User: The target is a bacterial polymerase nucleotidyl transferase domain-containing protein.

Target sequence: MPMNLQKNIREFVELLLSRKVEFLLVGGYALAFHGAARFTEDIDFLVLVSPENAAKLADLIEDFGFGELGLSKEDFLDPDQVIQLGRAPHRIDLLTGISGVGWDEAWASRIEVEFDGFLIPVIGKAALEANKQATGRPQDLADLARLRKQP

Starting minibinder: QYMSLEEFIKIAKEQIKLLKSGKLSKKEKEKILEEAYRNFKILLQSNGHKVDENGEVELVELPPEVEKEVEKAMDLYTELVVLKFETMMSN

A model of the two together, with the target as the first chain:
Amino acid sequence: MPMNLQKNIREFVELLLSRKVEFLLVGGYALAFHGAARFTEDIDFLVLVSPENAAKLADLIEDFGFGELGLSKEDFLDPDQVIQLGRAPHRIDLLTGISGVGWDEAWASRIEVEFDGFLIPVIGKAALEANKQATGRPQDLADLARLRKQP
Amino acid sequence: QYMSLEEFIKIAKEQIKLLKSGKLSKKEKEKILEEAYRNFKILLQSNGHKVDENGEVELVELPPEVEKEVEKAMDLYTELVVLKFETMMSN
């Protein structure tokens, strides 16, 4: 790469989609799409733990310009991992798991949101509620209460 | 710094109007959205909430009439967060 330009979220999402990485938008932006945002700076993606998805993610992160982090597919095979890319306000969190919800359930109940021709898979409302209930910190229970007020 | 619920709501409504106007560049939208983020943080702190670097909030129970205005502010901030995502995904 002859030039180290600032990375942007659009390019990252384009790579996730074009390389067929299995992911779901979760966290604060998912709360927002369900009408219940509070406070969010990072963009959070839940990623499937599988050998195929792990290999895609390792390659994607290197190609996106984070090769110096030394991440490998083994990092994405750990079901209790949070991988942070970049820094605020352009930080991306990749999570290999969330409390209270497994991948199959989260994926089966997902919604899709369209932005500029991209279809972005987002964790569904019920799965997000289960996640907040299971995490159970005061902020998570406040999020859950607001989420339950939404249609 | 201090921000009342009324001030936040007024500013947030104007920010949303500008962001939806179709008249702003991506950089101009980003500037407004950064201001919205800062305003929301100040709003939470002004109402006795403790906010850490990860957005974790120590909750304070509020009277019902204050809670309704907080919900209105939260709904406006939700709309701003959706607009932030749209802006990040734009060319």

Expert: All structures and binding effects discussed here are computed; none are measured.

User: The binder's Phe40, in helix 2, rests against target Arg38 and Phe39. In which direction does Phe40Met push binding?

Expert: Upward, by prediction, so this design becomes the parent sequence. Met40 touches only target Phe39, which binder Tyr77 now reaches too. A flexible side chain may let its neighbours settle around that ring.

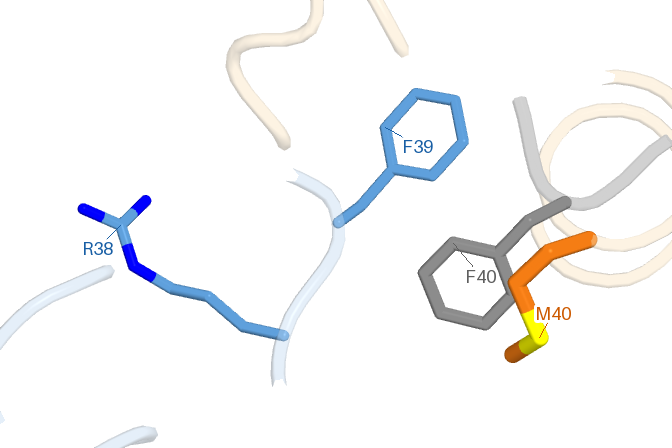
Phe40Met beside target Arg38 and Phe39, with the old side chain gray, the new one orange and target residues blue. Throughout, dashed lines are the polar contacts of just the one model drawn; only those that persist from model to model count as bonds in the text.

User: In the same helix, Tyr37 touches target Phe39 and Glu41, hydrogen bonding to the latter. If we make Tyr37Asn, do we lose affinity?

Expert: No, we gain predicted affinity, and the replacement is carried forward. Asn37 keeps the Phe39 contact, and both it and binder Tyr77 hydrogen bond to the backbone of target Thr40. A smaller side chain probably lets this target loop fit more closely.

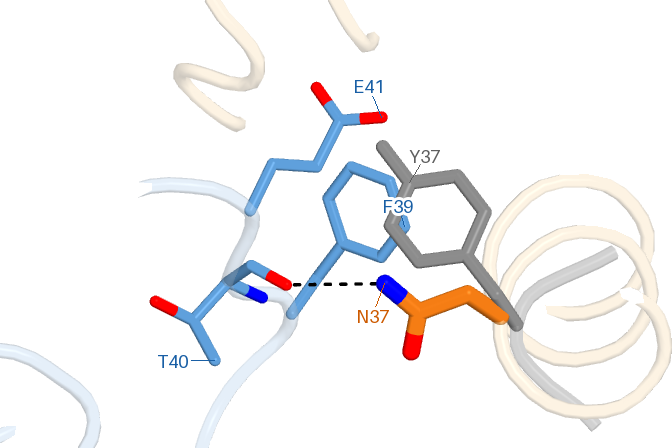
Tyr37Asn with target Phe39, Thr40 and Glu41.

User: The binder's terminal Asn91 lies against target Arg10. How would Asn91Gln change the interaction?

Expert: It is not expected to change it, so the parent sequence stays. Gln91 offers Arg10 much the same contact from a slightly longer amide.

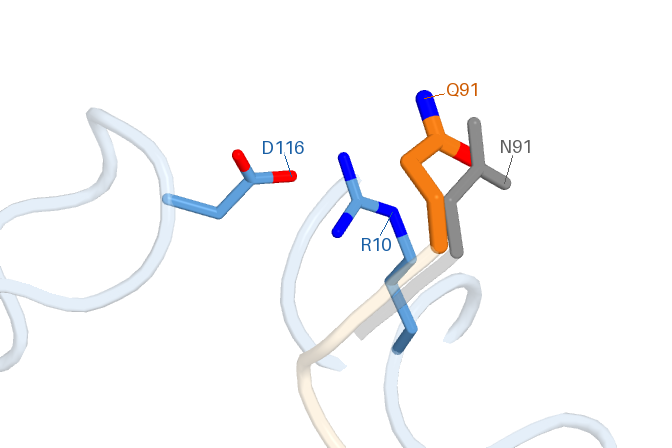
Asn91Gln with target Arg10 and Asp116.

User: Asp75, in binder helix 3, forms a salt bridge with target Arg146. What's the verdict on Asp75Gln?

Expert: Neutral. Predicted binding is unchanged, and Asp75 stays. The uncharged glutamine has no lasting target contact, suggesting that the bridge contributes little.

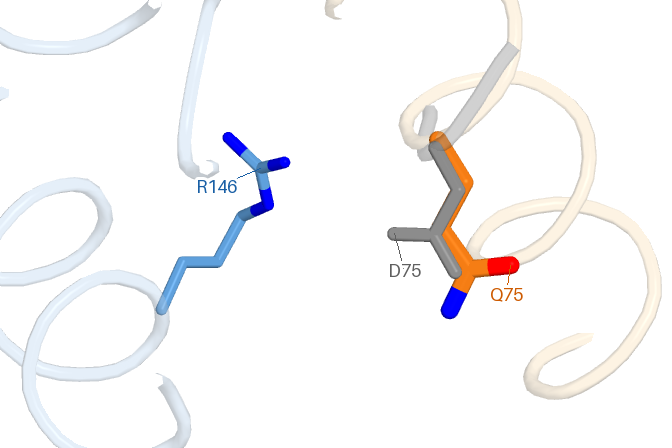
Asp75Gln with target Arg146.

User: Asp75Glu keeps the charge facing Arg146 but lengthens the side chain. Does this design bind more tightly or more loosely than the parent sequence?

Expert: Neither; it is modelled to bind about as well and is not adopted. Glu75 also loses the bridge, further evidence that this pairing is dispensable.

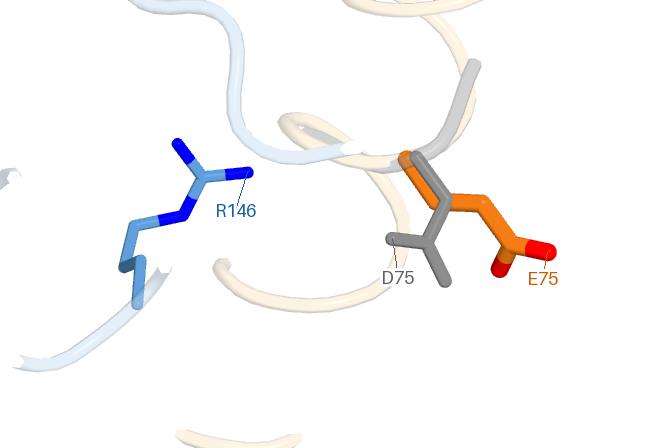
Asp75Glu with target Arg146.

User: In helix 3, Val70 makes no regular target contact, while Met74 touches target Arg38 and Arg146. Any binding penalty from Val70Met with Met74Leu?

Expert: None; it's a predicted bonus, and both enter the parent sequence. Met70 stays off the target, Leu74 touches only Arg146, and binder Glu34 gains a hydrogen bond to target Gln6. The pair may seat the helix better, but neither replacement can be credited separately.

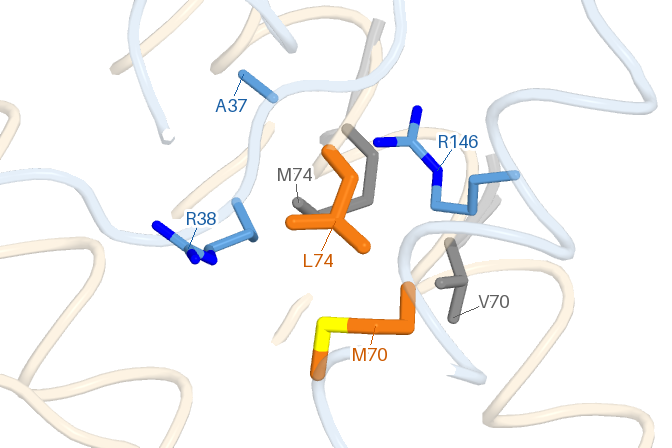
Val70Met and Met74Leu with target Ala37, Arg38 and Arg146.

User: Met89, near the end of helix 3, nestles among target Arg10, Val13, Phe115 and Phe118, its backbone hydrogen bonding to Arg10. In which direction does Met89Asn push binding?

Expert: Steeply downward in the prediction, so Met89 stays. Asn89 holds none of those contacts, and distant binder Asn37 loses target Phe39 and Thr40. A short polar amide probably suits this hydrophobic patch so poorly that the whole binder shifts.

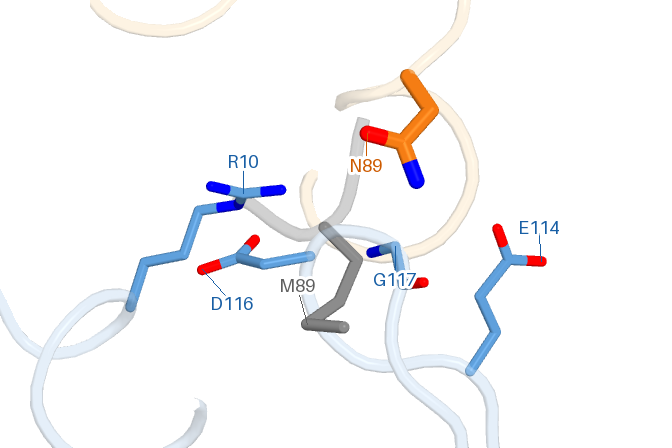
Met89Asn, with the parent binder overlaid on the variant's pose, beside target Arg10, Glu114, Asp116 and Gly117.

User: Val81, in helix 3, meets target Tyr29, Ala32 and Ala37. If we make Val81Leu, do we lose affinity?

Expert: No, computed affinity is kept, though without a gain Val81 remains. Leu81 touches Tyr29 and Ala32 but not Ala37. The site seems to tolerate a larger aliphatic group without rewarding it.

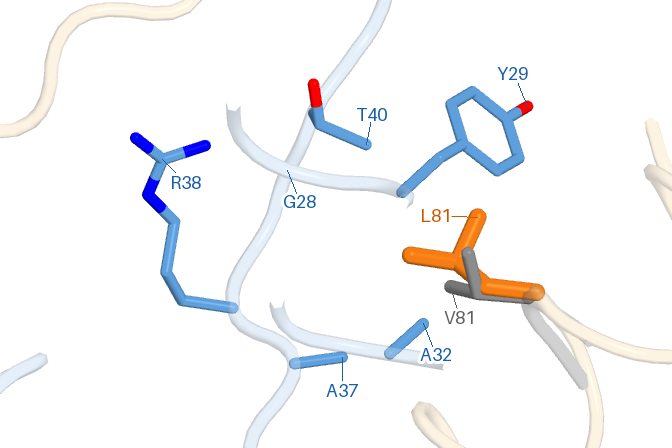
Val81Leu with target Gly28, Tyr29, Ala32, Ala37, Arg38 and Thr40.

User: Binder Leu74 leans on target Arg146. How would Leu74Phe change the interaction?

Expert: The prediction is essentially no change, so leucine stays. Phe74 reaches target Arg38 as well as Arg146, while other contacts go, including binder Asn37 against target Phe39. The gains and losses may cancel.

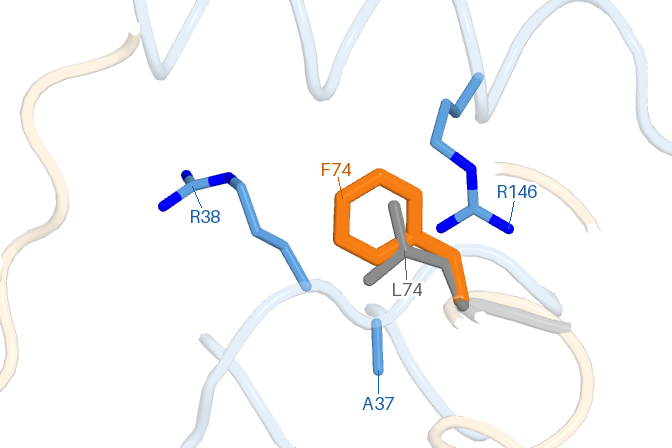
Leu74Phe with target Ala37, Arg38 and Arg146.

User: Binder Asn37 touches target Phe39 and bonds to the Thr40 backbone, while binder Asn91 now only grazes target Arg10 and Asp116. What's the verdict on Asn37His with Asn91Gln?

Expert: Neutral. Modelled binding is unchanged, and neither is kept. Gln91 rests on Arg10. His37 touches Phe39 and hydrogen bonds to target Glu41, as tyrosine does, and binder Tyr77 loses its bond to Thr40. Being smaller than tyrosine may therefore matter more at position 37 than any particular hydrogen bond, though the paired replacement limits that inference.

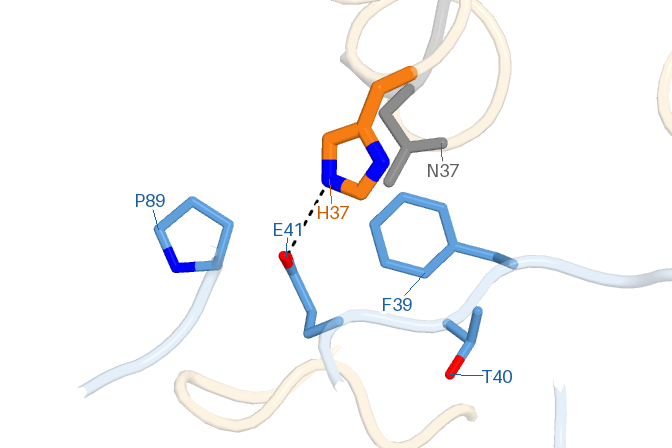
Asn37His with target Phe39, Thr40, Glu41 and Pro89.

User: Return to binder Met89, among target Arg10, Val13, Phe115 and Phe118. Does Met89Ile bind more tightly or more loosely than the parent sequence?

Expert: Neither; predicted binding is similar, and Met89 stays. Ile89 lies against Phe115 alone but keeps the backbone bond to Arg10, which binder Met88 now bonds to as well. A shorter hydrophobic group apparently suffices to hold the helix end down.

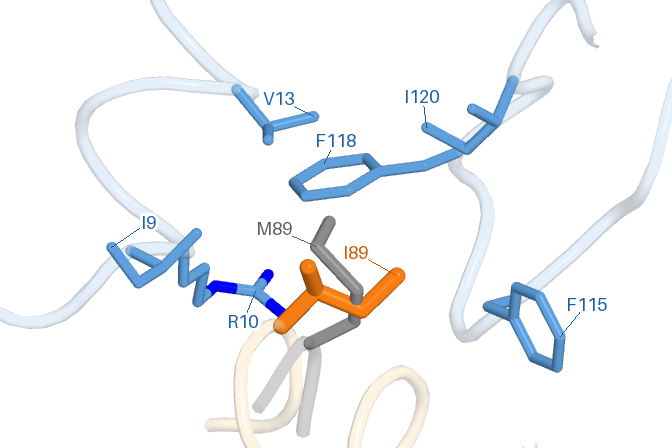
Met89Ile with target Ile9, Arg10, Val13, Phe115, Phe118 and Ile120.

User: Lys17, in binder helix 1, has no persistent contact with the target. Any binding penalty from Lys17Ala?

Expert: None is predicted, and no bonus either, so the parent sequence stands. Ala17 is also away from the target, which likely explains the indifference.

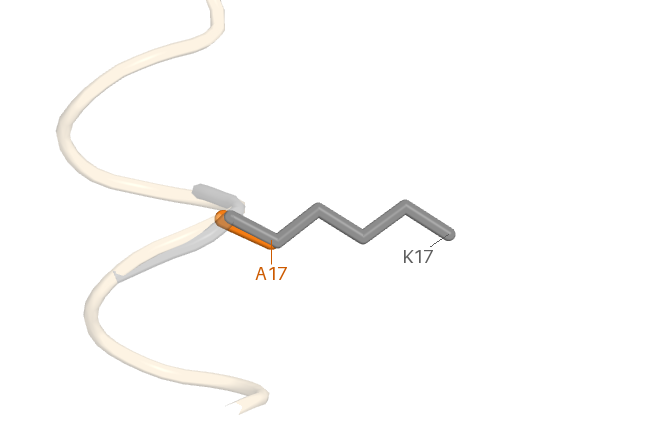
Lys17Ala, with no target residue near enough to draw.

User: Gly55, in binder strand 2, brushes target Phe39 and Glu41. Tyr77, in helix 3, lies against target Arg38 and Phe39 and bonds to the Thr40 backbone. In which direction do Gly55Arg and Tyr77Arg together push binding?

Expert: Far downward, by prediction, and both are dropped. Arg55 touches Glu41, while Arg77 loses the tyrosine's loop contacts and sits near the positive target Arg146, which binder Leu74 no longer touches. Lost aromatic packing and charge repulsion are plausible causes, but replacing a flexible glycine could also hurt, and this design cannot separate them.

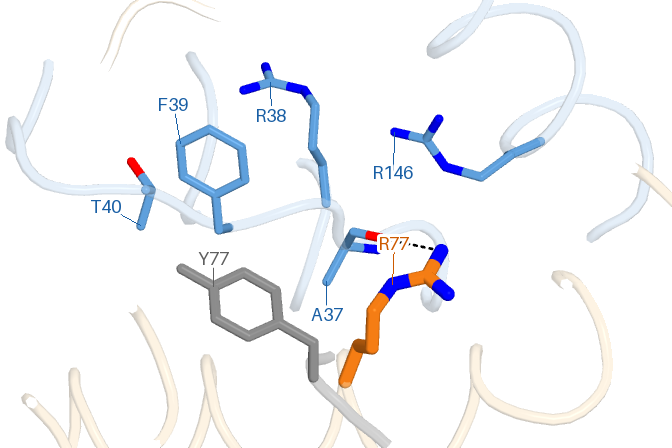
Tyr77Arg with target Ala37, Arg38, Phe39, Thr40 and Arg146.

User: Binder Met89 still sits against target Arg10, Val13, Phe115 and Phe118. If we make Met89Leu, do we lose affinity?

Expert: No, expected affinity holds level, and the parent sequence is unchanged. Leu89 keeps the backbone bond to Arg10 and touches target Val13, Phe115, Phe118 and Ile120. Taken with isoleucine and asparagine, this suggests that hydrophobicity matters more here than exact shape.

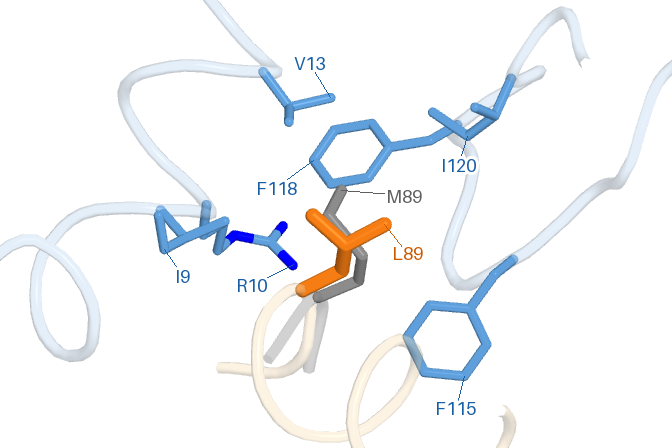
Met89Leu with target Ile9, Arg10, Val13, Phe115, Phe118 and Ile120.

User: With binder Asn91 just skimming target Arg10 and Asp116, how would Asn91Gln alone change the current parent sequence's interaction?

Expert: It likely wouldn't, according to the prediction, so Asn91 stays. Gln91 settles against Arg10, but a contact at a presumably mobile chain end may be worth little.

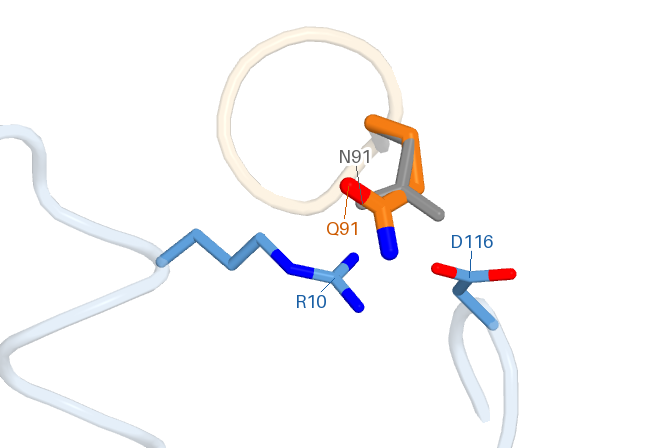
Asn91Gln beside target Arg10 and Asp116.

User: What's the verdict on Asn91Gly, which removes the side chain from that lightly contacting position?

Expert: Neutral. Computed binding is unchanged, and the replacement is not kept. Gly91 still grazes target Arg10 and Asp116, so the side chain appears unnecessary.

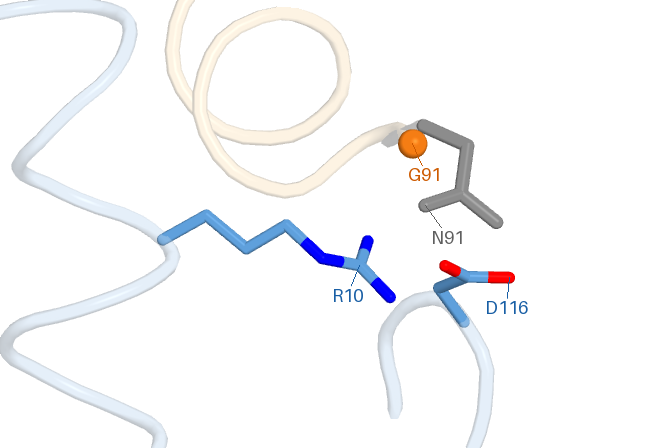
Asn91Gly with target Arg10 and Asp116.

User: Which design ranks best overall?

Expert: The one carrying Tyr37Asn, Phe40Met, Val70Met and Met74Leu. It is predicted to bind far better than the start, and its interface is modelled with confidence.

Its sequence: QYMSLEEFIKIAKEQIKLLKSGKLSKKEKEKILEEANRNMKILLQSNGHKVDENGEVELVELPPEVEKEMEKALDLYTELVVLKFETMMSN

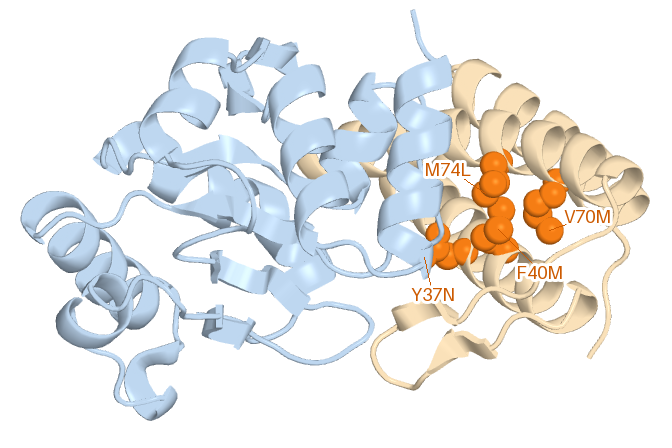
The whole final complex, with the target pale blue, the binder pale orange and side chains that differ from the start as orange spheres.

User: What does this target want from a binder?

Expert: The predictions favor a largely hydrophobic face on helix 3. Binder Val81, Val82, Phe85 and Met88 cover the surface around target Tyr29, Ala32 and Phe33, while binder Thr78 bonds to the backbone of target Ala37. Of these, only position 81 is varied, and it accepts leucine too. Position 89 needs a hydrophobic side chain near target Phe115, whether methionine, leucine or isoleucine.

They also favor a close fit around the target loop from Arg38 to Glu41: methionine over phenylalanine at binder position 40, and asparagine or probably histidine over tyrosine at 37, with Tyr77 supplying a ring and a hydrogen bond to the target backbone. Met70 and Leu74 help as a pair, and phenylalanine serves about as well at 74.

The replacements at binder positions 17, 75 and 91 make little predicted difference. The changes to avoid are a short polar residue such as asparagine at 89, and arginines together at 55 and 77.